Scientist: The starting design is an antibody Fv against a DUF2283 domain-containing protein from Bacillota.

Target sequence: MKFRYDPDADALYIRFNESSICETEEISQGVLLDIDEEGKLVGLEILNASKKLGKPPLTVEVELSKAATI

Starting design: VH: QVQLVQSGAEVKKPGSSVKVSCKASGYTFTNYAISWVRQAPGQGLEWMGRIIINNGKTNYAQKFQGRVTITADKSTSTAYMELSSLRSEDTAVYYCARTPFHKDYPGKRLYWGQGTTVTVSS VL: QSVLTQPPSASGTPGQRVTISCSGSSSNIGSSDVNWYQQLPGTAPKLLIADNKGRPRGVPDRFSGSKSGTSASLAISGLQSEDEADYYCAAYDSSLGEAVFGGGIKLTVL

Structure prediction before any mutation:
Amino acid sequence: MKFRYDPDADALYIRFNESSICETEEISQGVLLDIDEEGKLVGLEILNASKKLGKPPLTVEVELSKAATI
Amino acid sequence: QVQLVQSGAEVKKPGSSVKVSCKASGYTFTNYAISWVRQAPGQGLEWMGRIIINNGKTNYAQKFQGRVTITADKSTSTAYMELSSLRSEDTAVYYCARTPFHKDYPGKRLYWGQGTTVTVSS
Amino acid sequence: QSVLTQPPSASGTPGQRVTISCSGSSSNIGSSDVNWYQQLPGTAPKLLIADNKGRPRGVPDRFSGSKSGTSASLAISGLQSEDEADYYCAAYDSSLGEAVFGGGIKLTVL
């Protein structure tokens, strides 16, 4: 998974895999999906990323979900 | 359906300016960039620059820096390219194209307008 | 001179396979994806191959793209008369900060 931020565009691109992009679909204003020939997700484009996610430097934490325990 | 409709052909004298329009429809205008590419008669494609519609930032090819101005009007979903100090070698078909807006992707995945012929003659 | 190098022309006969090359450098093809555009006579270019090998919807599967190192290739199998067109490769060049195109190759179907 690769994250790329373009400060000129204020856009974050998240590429989930190296599949070729067949089509780009607009989900909502400022959110686009890149999909492959089979309709599977390849990437996610987020505009106005600083407003949505905060100004750089950005940090990413990935936590494994665990079943809740009482 | 995505459409980019450009203004009509123009004939200009050397030293003047031309402004070509590109009206977009069928998609959210602010989700993309608009690039401008030209093609002189019998020649290849030449990238001129682009505008990121959302924030108005531009990036110009060094060859055109100082002569080209790319703008957009969000309310009309229209992009403009103005080229100044025209010379005979600026005679070309000028295309607008919808592109991704990351700077690492100019020239990628272009969806093209029909082209606008600009003729510069004395 | 275009930043990406293509032969000026190629030819083939109906039913043949033709391969069209595009040569670049580490600052463009070596570090960025390659797109291919088809331009039929008197028309605007159209996206033919995206991101080295991806076919947009509506592009026949006889068109295929590949990339190796600083070079890219477009292959056309089962050549047809309607494939007679100009073909351009394109990439982002990180040293220039610009999109760059090949000089175009005129494909003639004999």

How does the antibody sit?

Colleague: Every structure and binding outcome here comes from computation rather than experiment. Numbering runs sequentially along each chain, and antibody residues are marked heavy or light.

The heavy chain covers an acid-rich stretch of target strands and loops. In CDR-H1, heavy T28 and N31 hydrogen-bond to target E26. CDR-H2 meets target D8, A9 and N48, while CDR-H3 lies against target R4, D6, Y13 and L47. Light R55 and R57 form salt bridges with target E37 and E23, respectively.

Scientist: What happens with heavy H102Y and light G54Y together?

Colleague: Predicted binding is about the same. The heavy tyrosine keeps the contact with target Y13 and reaches D6 and E45, while the light tyrosine rests against target S20. Elsewhere, heavy N31 loses some contacts and light R57 loses its salt bridge, so gains and losses may cancel. Neither edit is kept.

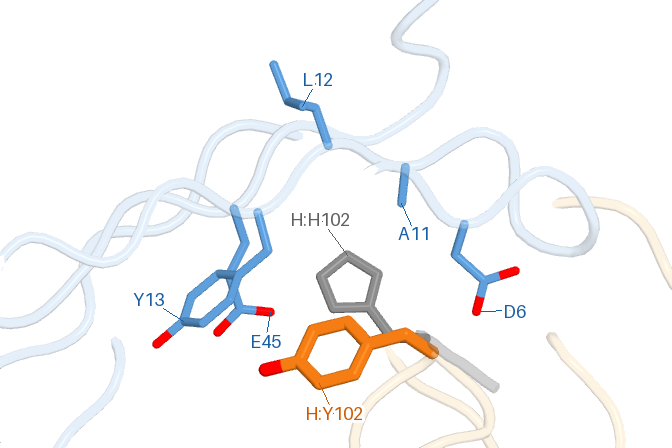
Heavy H102Y is shown with the old side chain gray, the new one orange, and target D6, A11, L12, Y13 and E45 blue. Here and below, any dashes link polar atoms that lie close in one sampled model; the text counts only contacts that most of the models share.

Scientist: And heavy K103Y with light R57E?

Colleague: The prediction is essentially level. Heavy K103 lies against target D6 and light R57 pairs with target E23, whereas neither replacement holds a steady contact. Those interactions appear dispensable, and the starting design remains the running best.

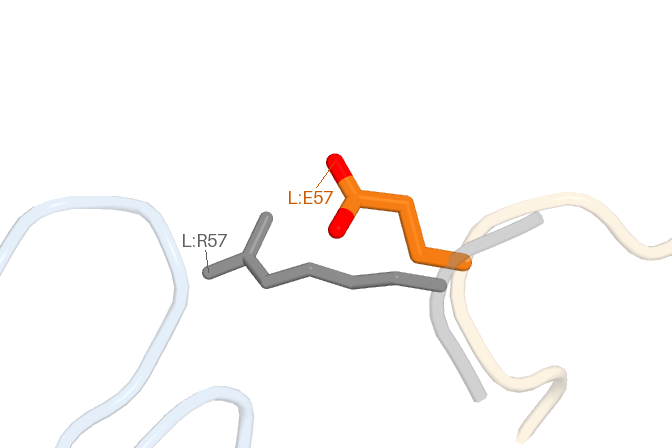
Light R57E is shown with the old binder laid onto the new pose and no target residue close enough to draw.

Scientist: What about heavy K103S alone?

Colleague: Predicted affinity hardly moves. The short serine only grazes target D6, which suggests that lysine's length and charge add little here. The edit is dropped.

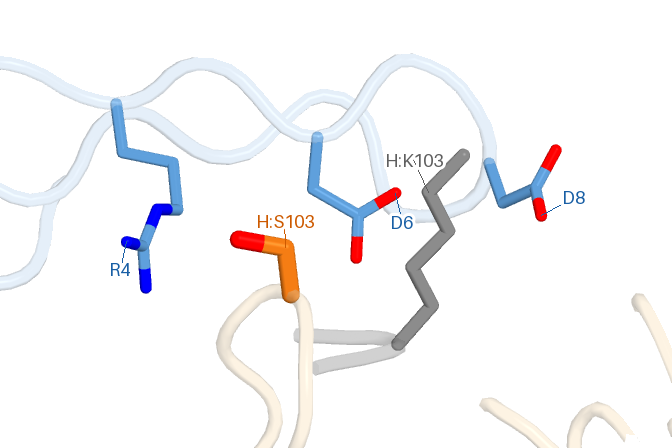
Heavy K103S is shown with target R4, D6 and D8.

Scientist: How does heavy P100R, in CDR-H3, fare?

Colleague: It is predicted to improve binding and becomes the running best. Proline has no stable contact with the target. Arginine forms salt bridges with target D34 and E45, hydrogen-bonds to T24 and lies against L32. Its long side chain ends in a positive group with several hydrogen-bond donors, which plausibly suits these acidic strands. Nearby, heavy H102 gains hydrogen bonds with target R4 and E45.

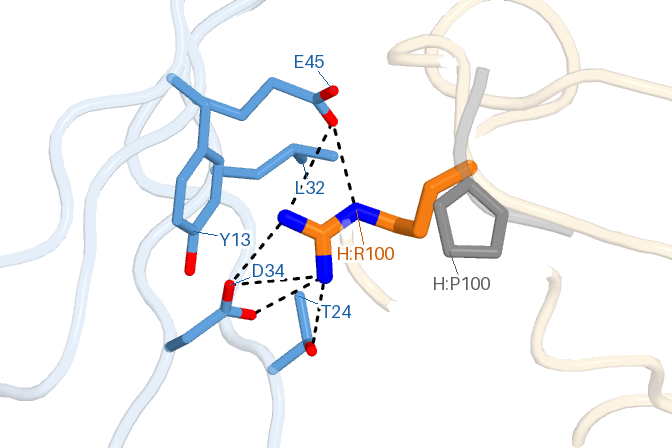
Heavy P100R is shown with target Y13, T24, L32, D34 and E45.

Scientist: What does heavy R100P with heavy Y105T do?

Colleague: The variant comes out behind in the prediction and is set aside. It removes both the arginine and a tyrosine that rests on target Y13, R15 and I21. No reliable pose emerges, so the new contacts are unknown. Losing the salt bridges is a likely cause, but this pair cannot separate the edits.

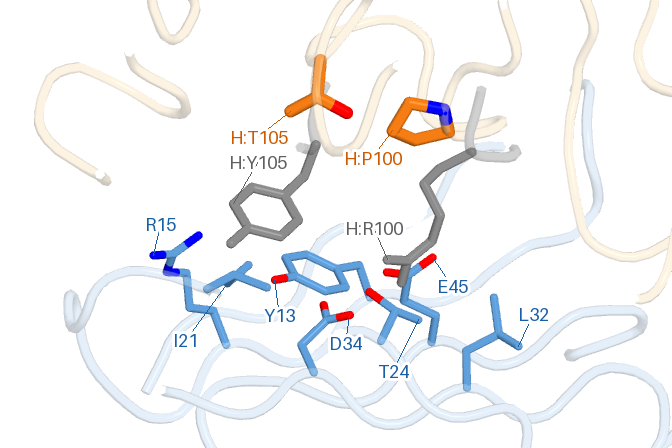
Heavy R100P and Y105T are shown with target Y13, R15, I21, T24, L32, D34 and E45.

Scientist: What about heavy H102Y alone, with heavy R100 present?

Colleague: The calculation has no real preference, so histidine stays. Both rings lie against target R4, D6 and Y13. Tyrosine trades histidine's hydrogen bonds with target R4 and E45 for one to the Y13 backbone, apparently an even exchange.

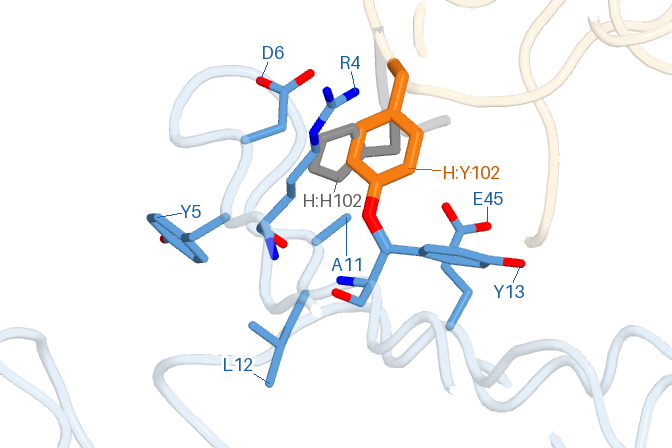
Heavy H102Y is shown with target residues including R4, D6, Y13 and E45.

Scientist: And heavy Y105K?

Colleague: Predicted binding holds steady. Tyrosine's packing against target Y13, R15 and I21 disappears, and lysine puts a positive charge near the likewise positive R15. The contacts don't explain why this is tolerated. The running best keeps tyrosine.

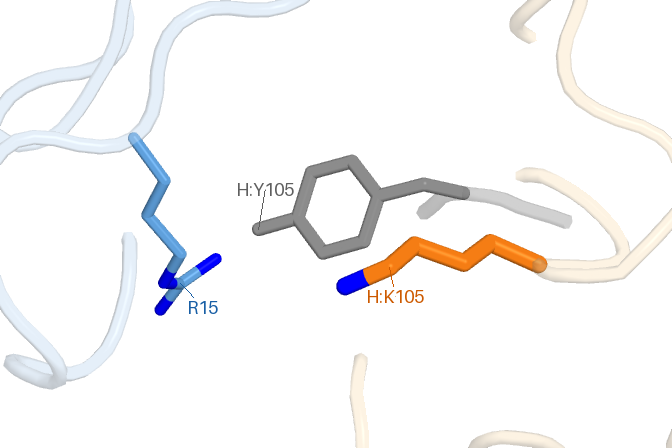
Heavy Y105K is shown with target R15, the old binder laid onto the new pose.

Scientist: What comes of heavy F101H?

Colleague: Predicted affinity rises, and the edit joins heavy P100R in the running best. Phenylalanine touches target A9 and L47, while histidine keeps only L47. A smaller, more polar ring may sit more comfortably near the acidic target E45, though no new contact accounts for the gain.

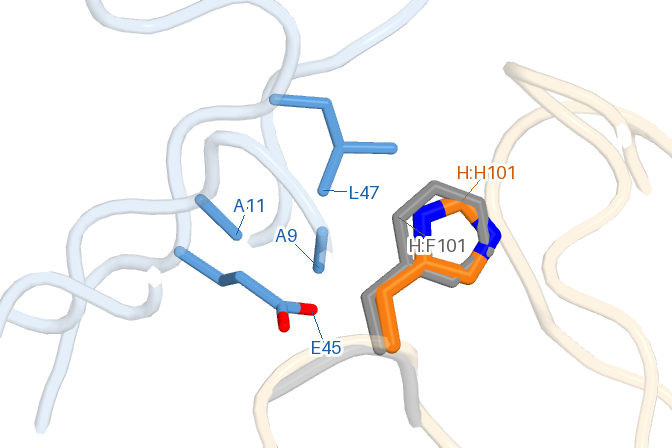
Heavy F101H is shown with target A9, A11, E45 and L47.

Scientist: How about heavy Y27R, in CDR-H1?

Colleague: It is predicted to impair binding severely and is discarded. The tyrosine only brushes target E26, yet with arginine the antibody cannot be placed with confidence. Direct contacts don't explain so large a loss. The ring may support the shape of CDR-H1, a job that a flexible, charged side chain could do poorly.

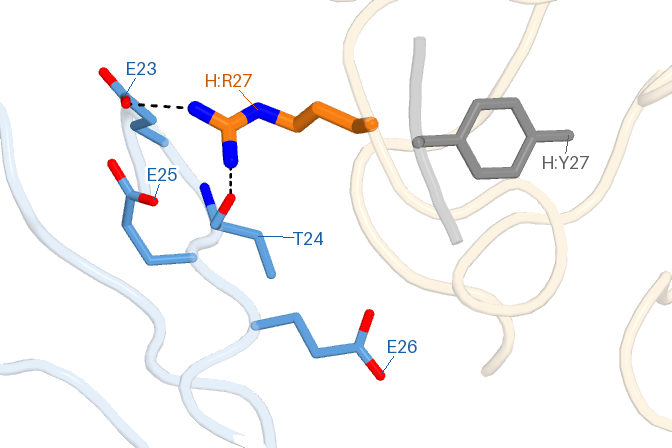
Heavy Y27R is shown with target E23, T24, E25 and E26.

Scientist: And light K53N, in CDR-L2?

Colleague: It ties with the running best in the prediction and is not kept. Lysine scarcely reaches target S20, whereas asparagine hydrogen-bonds to it. Such a bond may gain little over the bonds both groups can make with water.

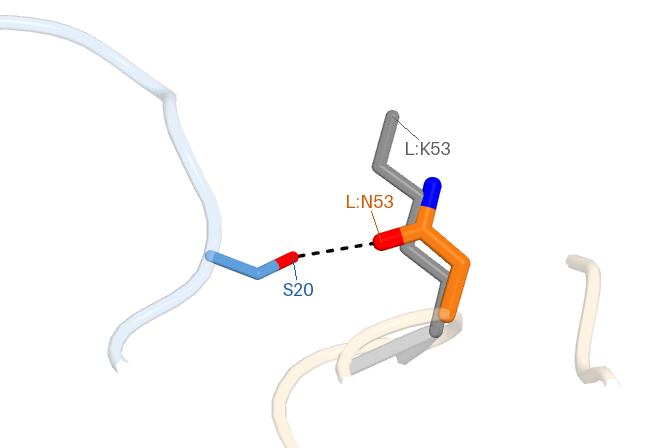
Light K53N is shown with target S20.

Scientist: What does heavy H102P do?

Colleague: Computed binding is much the same. Histidine touches target R4, D6, A11, L12 and Y13, while proline keeps only Y13 and loses the hydrogen bonds. Other residues may compensate: heavy R50 gains a salt bridge with target D6, and heavy N59 a hydrogen bond to target D8. Histidine stays.

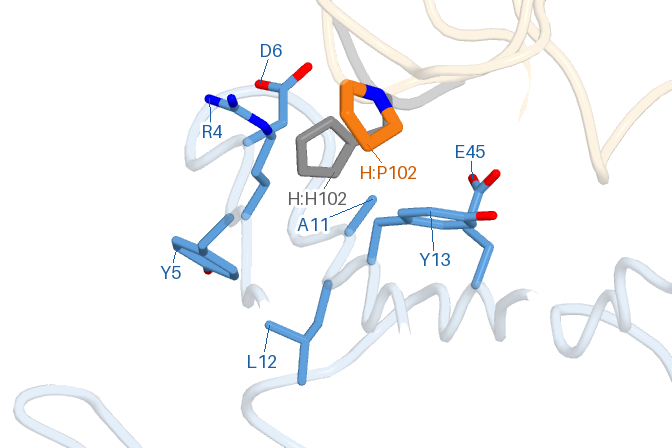
Heavy H102P is shown with target R4, Y5, D6, A11, L12, Y13 and E45.

Scientist: What about heavy D104T?

Colleague: The calculation treats it as neutral, so aspartate is retained. Uncharged threonine gives up the salt bridge with target R4 and only skims that residue. Meanwhile, heavy K103 gains a salt bridge with target D6, so the loss may be either offset or unimportant.

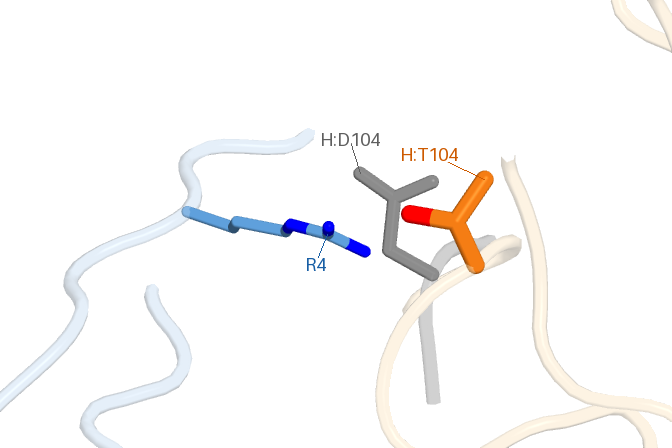
Heavy D104T is shown with target R4.

Scientist: How does heavy N31K fare in CDR-H1?

Colleague: Predicted affinity falls sharply, and the edit is rejected. Asparagine hydrogen-bonds to target E26 and the backbone of S28 and G30, and nestles against Q29 and L32. Lysine merely leans on target E26, without a salt bridge. Heavy T28 and T30 also lose hydrogen bonds. A long, charged side chain may fit poorly beside the nonpolar target L32, disrupting the network with too little in return.

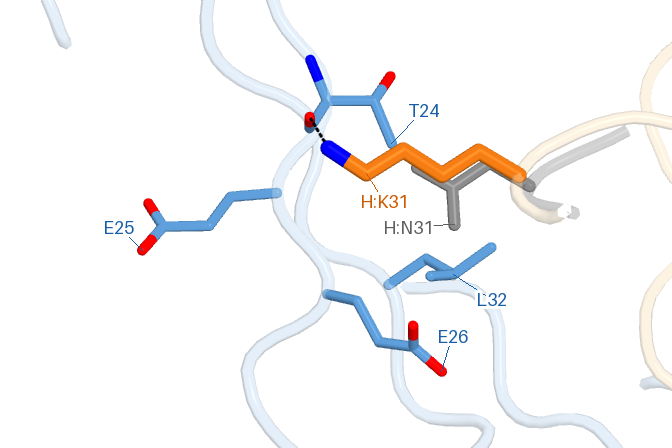
Heavy N31K is shown with target T24, E25, E26 and L32, the old binder laid onto the new pose.

Scientist: And heavy D104S?

Colleague: There is no appreciable change in predicted binding, and the running best stands. Serine loses the salt bridge with target R4 and finds no lasting partner. Together with the threonine variant, this suggests that the bridge contributes little.

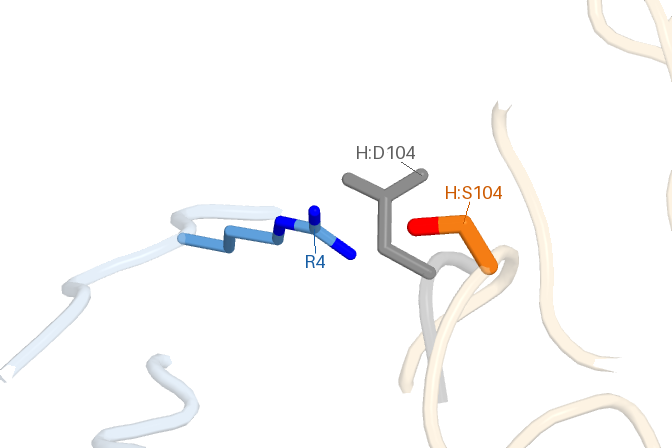
Heavy D104S is shown with target R4.

Scientist: What happens with heavy T30N and heavy N31P together?

Colleague: The pair is disfavored by the calculation, and neither edit is kept. Heavy N30 lacks threonine's hydrogen bond to target Q29. Heavy P31 touches target E26 and L32 but cannot supply asparagine's hydrogen bonds, and heavy T28 loses its backbone bond to target E26. Proline's rigid backbone may also strain the loop, although either edit could be responsible.

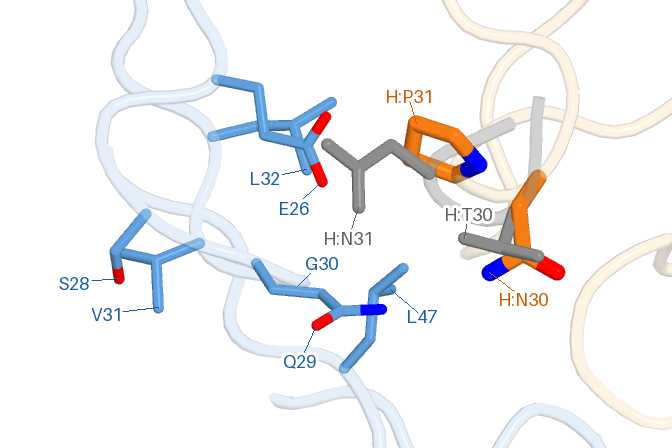
Heavy N31P and T30N are shown with target residues including E26, S28, Q29, G30 and L32.

Scientist: What about heavy Y105T on its own?

Colleague: It comes out even in the prediction, so tyrosine stays. Packing against target Y13 and I21 gives way to a hydrogen bond with target E45. This points to heavy R100P as the likelier problem in their earlier pairing, although heavy position 101 has changed since then.

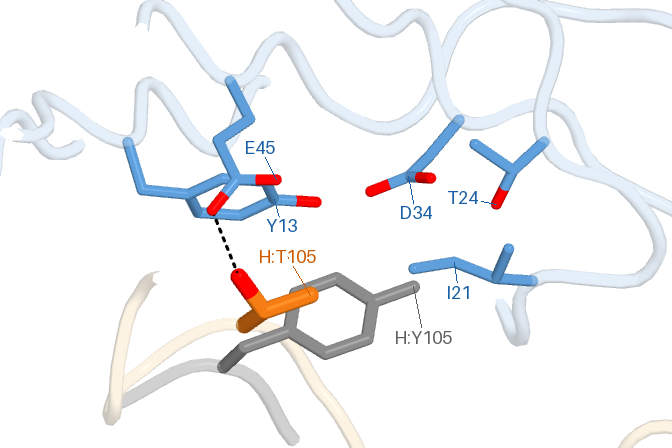
Heavy Y105T is shown with target Y13, I21, T24, D34 and E45.

Scientist: And heavy N31L with light G54L?

Colleague: This variant comes out ahead in the prediction, and both edits enter the running best. Heavy L31 gives up asparagine's hydrogen bonds and settles against target T24 and L32. Light L54 makes no consistent contact, where glycine just brushes target S20.

The pose also shifts. Heavy T28 and T30 lose their hydrogen bonds to target E26 and Q29, but heavy N54 in CDR-H2 takes over both partners and touches target L47. Nonpolar packing plus replacement hydrogen bonds may distinguish this from the lysine and proline variants at heavy 31. Neither leucine appears alone, so the credit belongs to the pair.

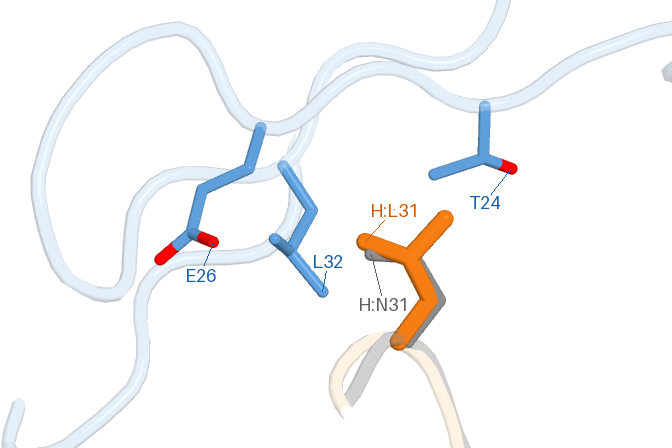
Heavy N31L is shown with target T24, E26 and L32, the old binder laid onto the new pose.

Scientist: What does heavy R100Y do?

Colleague: It is strongly disfavored by the calculation, so arginine stays. Tyrosine has bulk and a hydroxyl, but no positive charge to replace the salt bridges with target D34 and E45. The variant has no trustworthy pose, consistent with arginine acting as an anchor.

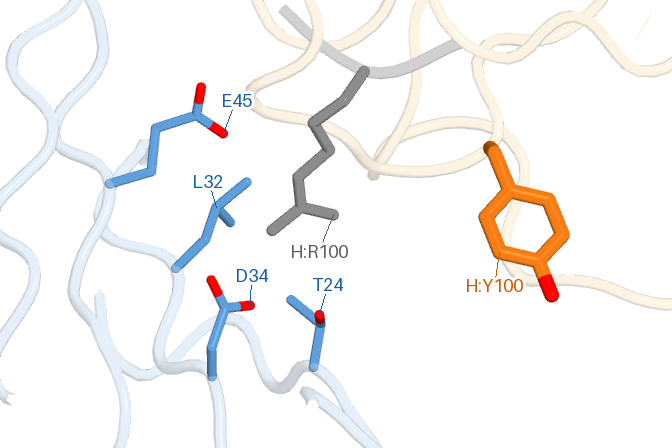
Heavy R100Y is shown with target T24, L32, D34 and E45, the variant laid onto the earlier design's pose.

Scientist: Which design is best overall?

Colleague: The one carrying heavy N31L, P100R and F101H with light G54L. It comes out far ahead of the start in the prediction, and its modelled interface is moderately confident.

Final design: VH: QVQLVQSGAEVKKPGSSVKVSCKASGYTFTLYAISWVRQAPGQGLEWMGRIIINNGKTNYAQKFQGRVTITADKSTSTAYMELSSLRSEDTAVYYCARTRHHKDYPGKRLYWGQGTTVTVSS VL: QSVLTQPPSASGTPGQRVTISCSGSSSNIGSSDVNWYQQLPGTAPKLLIADNKLRPRGVPDRFSGSKSGTSASLAISGLQSEDEADYYCAAYDSSLGEAVFGGGIKLTVL

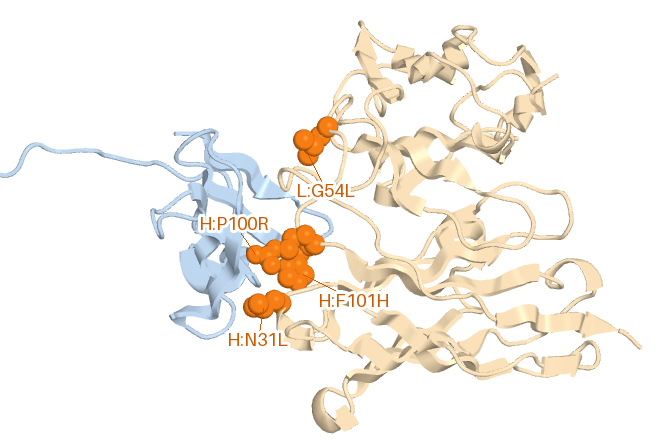
The whole final complex is shown with the target pale blue, the binder pale orange, and side chains that differ from the start as orange spheres.

Scientist: So what does this target want from a binder?

Colleague: The predictions favor an interface carried by the heavy chain, with arginine at heavy 100 reaching target D34, E45 and T24. At heavy 101 they prefer histidine to phenylalanine, and in the final model that ring lies on target L47 and hydrogen-bonds to E45. They also favor leucine at heavy 31 against target T24 and L32, at least alongside light L54, with heavy N54 supplying hydrogen bonds to target E26 and Q29.

Heavy 102 through 105 cover the region around target R4, D6 and Y13, yet each tolerates quite different side chains, so a visible contact need not be an essential one.

The predictions argue against proline or tyrosine at heavy 100, and against combining heavy N30 with P31. They also strongly disfavor arginine at heavy 27 and lysine at heavy 31. Even on this acidic surface, added positive charge is favored only at heavy 100 among these variants, where it pairs directly with the target's acidic side chains.